The target is the TrmB N-terminal domain-containing protein, a transcription regulator from an unclassified Chloroflexota bacterium. Its binding site spans helices and neighbouring loops, mixing hydrophobic, polar and positively charged side chains.

Target sequence: MSSQVLQADAMRNSKVRPWTFLTYHGRVLVYLVKHPQATCREIAQEAGVTERAIQKVIHDLIADGYIIRQKVGRGNNYQIHPELPMRHRMEREHAVGDLIRALG

Starting 73-residue minibinder: SPSDREAMVIRNNIYALVDTYNPDDPKNARETKRDVREYAAELERRGGDSEADREARAALRVMQEIIEAADAQ

Here is the predicted structure of the unmutated complex.
């Protein structure tokens, strides 16, 4: 197989990526507003990813203060802080509550 | 099909790695690199040619490039 063919395959693979408007952080945040007692399993099933992926997303949301996780019996309850700003410079004039309202 | 759904899940999980990768967190970086290796092996074992398989391989390439760029710092 020629180097040109190998390069074409690599370029094709690197160019083919479907995109979406939101990261998993945004999707999980909006979902937790409607389902504040959802388990990681339920979120993972809805999102089409592993529980471990959801745990990382939730960890990030907690670390930056967007949600608070509280123990309720054997499960969790998530409190969302919609007053905090969006993270990207192009979005920061909006609170995350604006995103929630638009998608909720 | 069940095979296509399996490939879509792999693709989605690689997208989630792109979103959560943090090269400044050593534990996160190690776990992400491990997961990338495992997904690469799984896609190779599948040998599939569905649209989902191609999308998953493209996502894998993007994640590998992100890791390489972070390692070059």

All structures and outcomes here are computed, not measured, and real binding may differ. Each mutant carries one swap in the binder and is compared with the parent sequence, the best design up to that point.

Problem: Binder E31, in helix 2, grazes target R52 and K56. If E31F were the only difference from the parent sequence, would predicted binding stay the same?

Solution: No, it would decrease, and the mutant has no reliable pose. A negative charge probably suits this positive patch better than a phenyl ring, even with little direct contact.

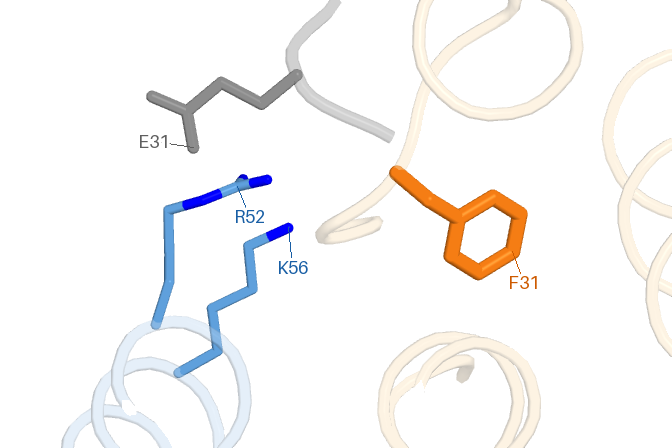
E31F overlaid on the parent's pose near target R52 and K56, with the old side chain gray, the new one orange and target residues blue. Throughout, dashed lines are the polar contacts of just the one model drawn; the text follows the consensus of the predictions, so the two can differ.

Problem: Binder N13, in helix 1, rests against target V49 and T50 and hydrogen-bonds to T50's backbone and side chain. Would N13P make predicted binding worse or better?

Solution: Worse, with the binder's placement left uncertain. Proline's side chain cannot make those hydrogen bonds, and it may also kink the helix.

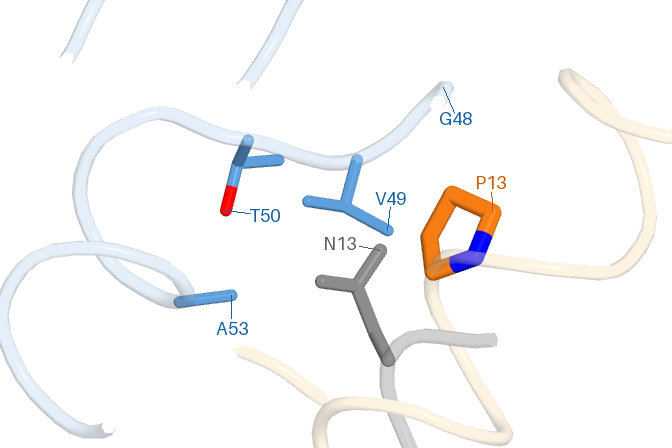
N13P beside target G48, V49, T50 and A53.

Problem: Binder E55, in helix 3, lies against target P18. Would leaving out E55F mean missing a better binder?

Solution: No, it is predicted to bind about the same. The pose shifts, the ring meets target V16, R17 and P18, and binder R11 reaches P18. These added contacts bring no clear benefit, so E55 stays.

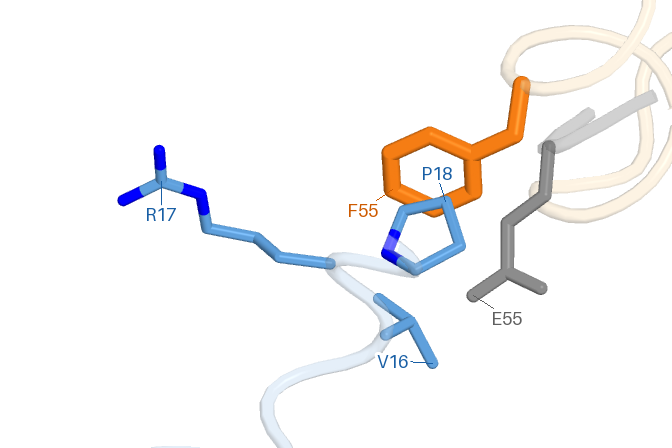
E55F beside target V16, R17 and P18.

Problem: N13H replaces the binder asparagine that touches target V49 and hydrogen-bonds to T50. Can I order it without expecting to lose binding?

Solution: No, predicted binding drops, and no dependable pose emerges. Histidine can form hydrogen bonds, but its ring probably cannot place them where the compact amide does.

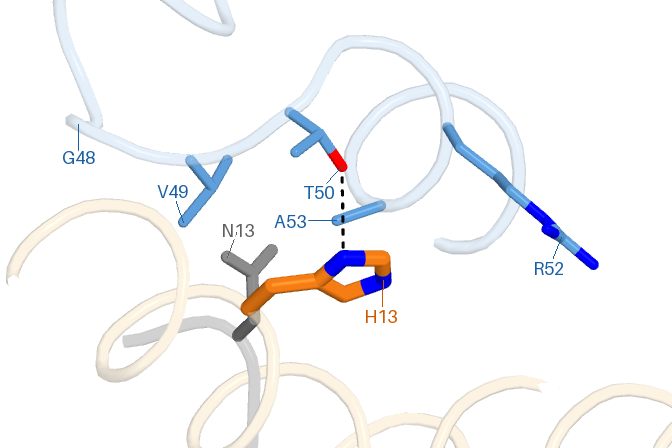
N13H beside target V49, T50, R52 and A53.

Problem: Binder D19, in helix 1, touches target T23 and hydrogen-bonds to the backbone of Y24. How does D19S stack up against the parent sequence?

Solution: Behind it in predicted binding, and without a settled pose. Serine is shorter and uncharged, so it likely cannot replace the carboxylate's hold on that backbone.

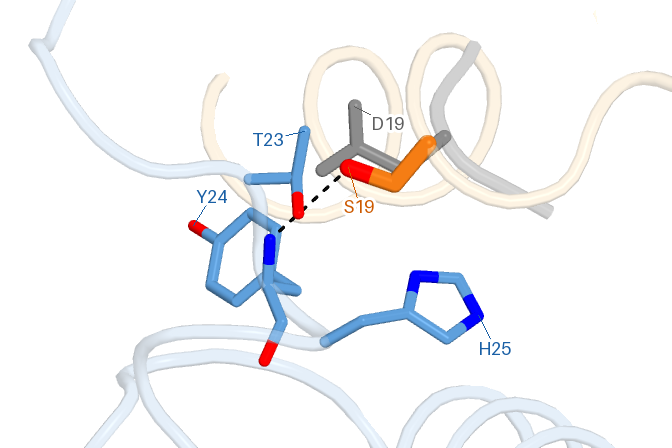
D19S beside target T23, Y24 and H25.

Problem: D19W replaces the same binder aspartate, the partner of target T23 and Y24. How does its predicted affinity compare with the parent's?

Solution: It falls far short, and the complex cannot be placed with confidence. Tryptophan gives up the hydrogen-bond acceptor and probably crowds the site as well.

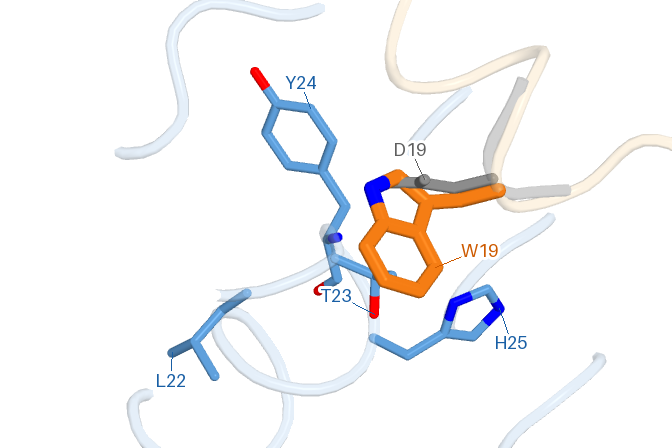
D19W overlaid on the parent's pose near target L22, T23, Y24 and H25.

Problem: Binder R34, in helix 2, sits near the similarly charged target R52. With R34D as the only difference, would predicted binding stay the same?

Solution: Yes, roughly. The aspartate makes no lasting contact with the target. Reversing the charge thus creates no salt bridge, and the original repulsion seems to cost little. R34 stays.

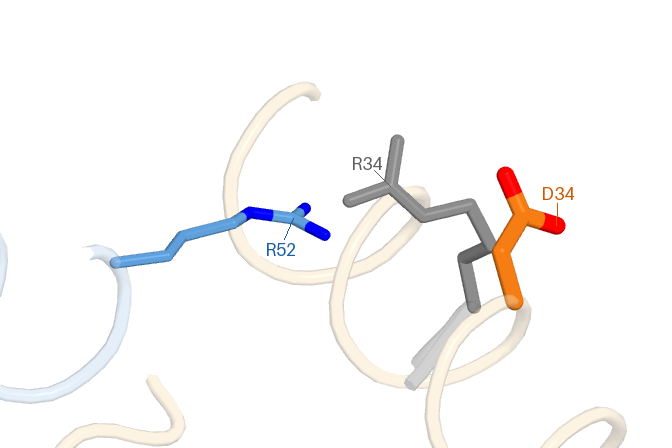
R34D near target R52.

Problem: Binder N13 still touches target V49 and hydrogen-bonds to T50. Would N13D make predicted binding worse or better?

Solution: Better, and this mutant becomes the parent sequence. Aspartate keeps the contact and both hydrogen bonds with T50, while the pose shifts and binder V9 settles against target V49. A carboxylate with asparagine's reach is plausibly a stronger acceptor for the threonine's backbone NH and hydroxyl.

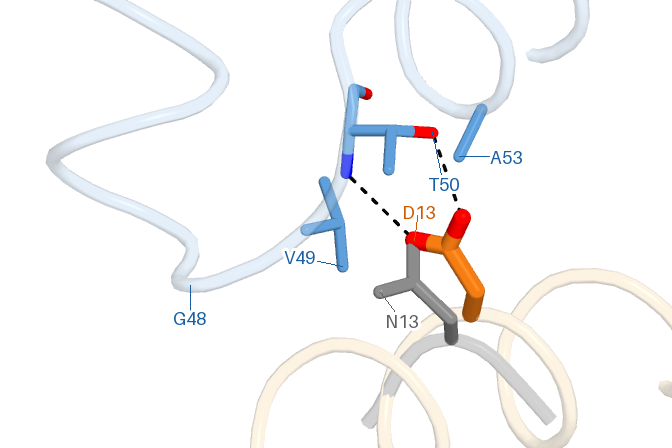
N13D beside target G48, V49, T50 and A53.

Problem: Binder V62, in helix 3, only brushes target M11. Would leaving out V62Y mean missing a better binder?

Solution: Yes, it is predicted to bind better, making N13D/V62Y the parent sequence. The tyrosine lies against target R17. Aromatic rings pair well with arginine, and this one likely reaches a surface that valine cannot.

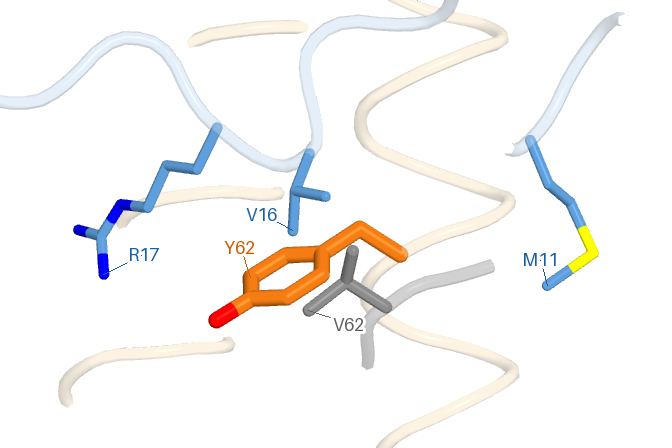
V62Y near target M11, V16 and R17.

Problem: Binder D13 contacts target V49 and T50, hydrogen-bonding to the latter's backbone and side chain. Can I order D13E without expecting to lose binding?

Solution: No, predicted binding drops sharply and the pose becomes unreliable. The charge is unchanged, so the extra methylene probably carries the carboxylate past its partners. With proline and histidine also losing, this position appears to need the shape of aspartate or asparagine.

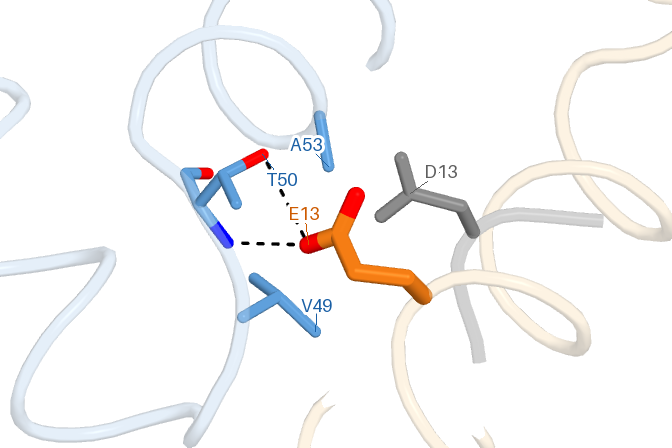
D13E beside target V49, T50 and A53.

Problem: Binder D19 holds its place against target T23 and the Y24 backbone. How does D19E stack up against the parent sequence?

Solution: Behind it in predicted binding. Glutamate keeps both interactions and adds a salt bridge to target R17, so the contacts do not explain the decline.

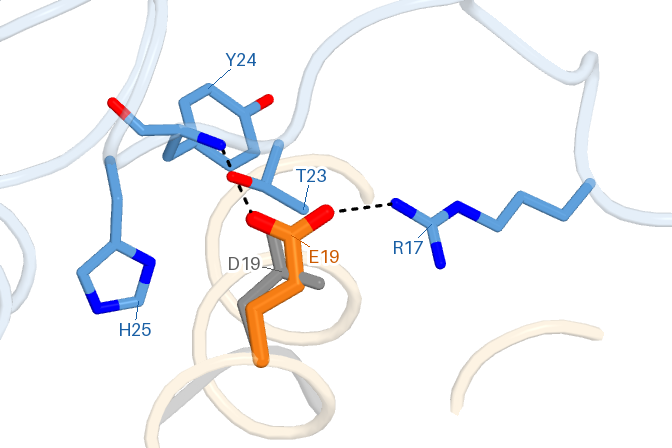
D19E near target R17, T23, Y24 and H25, with the parent overlaid on the mutant's pose.

Problem: Binder A16, in helix 1, sits against target Y24. How does A16V compare with the parent sequence in predicted affinity?

Solution: It outperforms it by a wide margin, and N13D/A16V/V62Y becomes the parent sequence. Valine touches both Y24 and target A53, its two methyl groups probably filling hydrophobic space that alanine leaves empty.

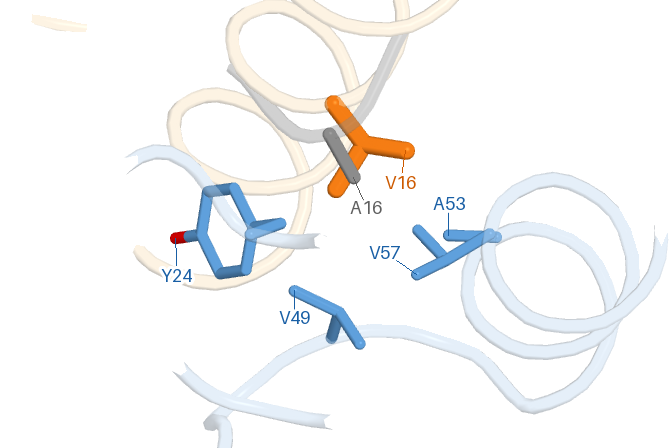
A16V among target Y24, V49, A53 and V57.

Problem: Binder R61, in helix 3, has no consistent target partner. With R61V as the only difference, would predicted binding stay the same?

Solution: Yes, about the same. Valine finds no partner either, suggesting that this position contributes little to the interface. R61 stays.

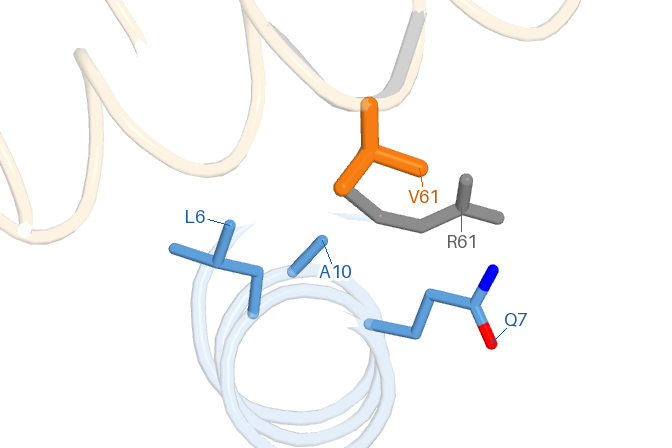
R61V near target L6, Q7 and A10, with the parent overlaid on the mutant's pose.

Problem: Binder V16 nestles against target Y24 and A53. Would V16I make predicted binding worse or better?

Solution: Worse, although isoleucine keeps both contacts and adds target V49 and V57, while binder D13 gains A53. The contact pattern alone does not account for this. Perhaps a space that alanine underfills is already full with valine, and one more carbon strains the fit.

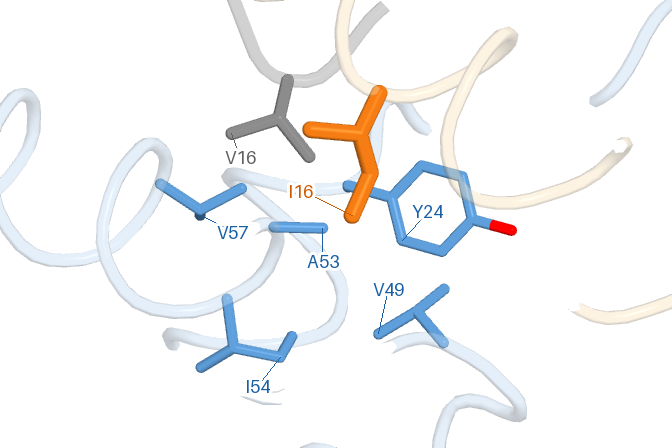
V16I among target Y24, V49, A53, I54 and V57.

Problem: Binder V9, in helix 1, leans on target V49. Would leaving out V9A mean missing a better binder?

Solution: No, predicted binding declines steeply. Alanine loses V49 and merely skims target G48, and a new hydrogen bond from binder Y62 to target R17 does not compensate. The valine pair likely provides an important hydrophobic seal.

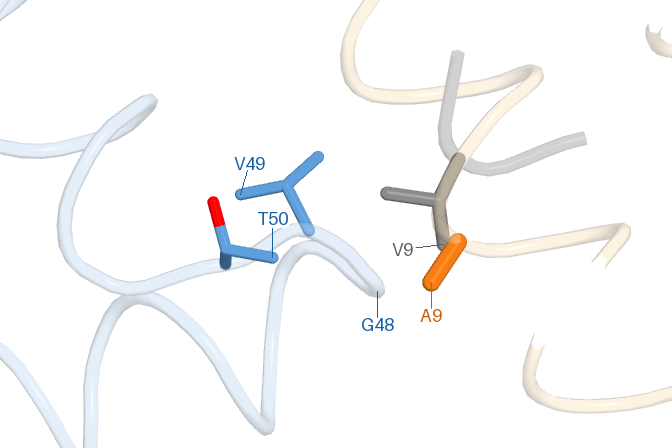
V9A beside target G48, V49 and T50.

Problem: Binder D19 still meets target T23 and the Y24 backbone, but the parent sequence now carries A16V. Can I order D19E here without expecting to lose binding?

Solution: Yes, predicted binding holds about steady, and D19 stays. Glutamate again keeps both interactions and forms a salt bridge with target R17, while binder A58 gains contact with target V16. The better packing from A16V may make the longer side chain tolerable, but the salt bridge yields no net gain in either parent.

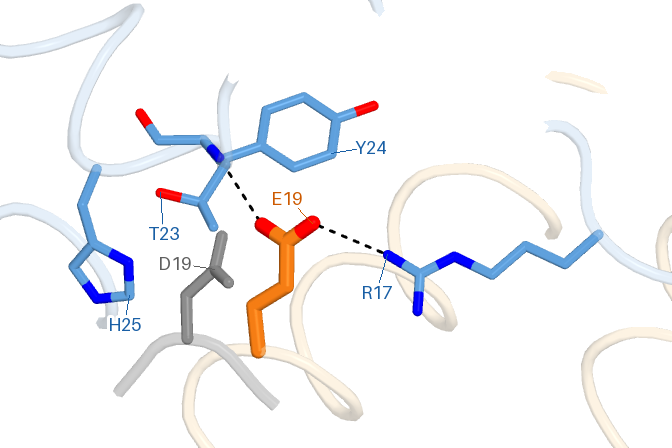
D19E beside target R17, T23, Y24 and H25.

The best design overall is N13D/A16V/V62Y, which has a confidently modelled interface and is predicted to bind far better than the starting design.

Final sequence: SPSDREAMVIRNDIYVLVDTYNPDDPKNARETKRDVREYAAELERRGGDSEADREARAALRYMQEIIEAADAQ

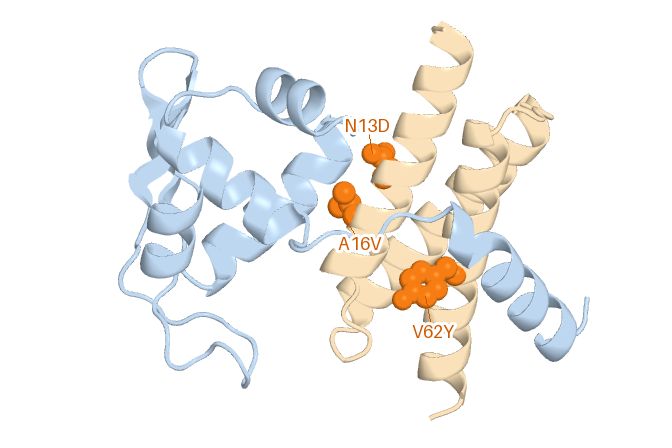
The final complex, with the target pale blue, the binder pale orange and the side chains that differ from the start as orange spheres.

The predictions favor an interface carried by binder helix 1, with closely sized side chains. Position 13 prefers aspartate for hydrogen bonding to target T50, and position 19 needs a carboxylate at the target Y24 backbone, with aspartate the safer choice. Valine suits position 9, against target V49, and position 16, between target Y24 and A53. On helix 3, tyrosine at 62 helps cover target R17.

Other modelled contacts go untested. Binder N12 hydrogen-bonds to the target G48 backbone, binder Y15 touches target R17, and binder L17 and T20 lie along target K56, with T20 also reaching V57. On helix 2, binder D35 forms salt bridges with target R52 and K56, and binder E38 with R52.

The predictions argue against shrinking binder position 9, going smaller or larger than valine at 16, placing proline, histidine or glutamate at 13, placing serine or tryptophan at 19, and trading the acid at 31 for phenylalanine. The swaps tried at 34, 55 and 61 change little. For this target, the predictions favor side chains that fit precisely over those that simply add contacts.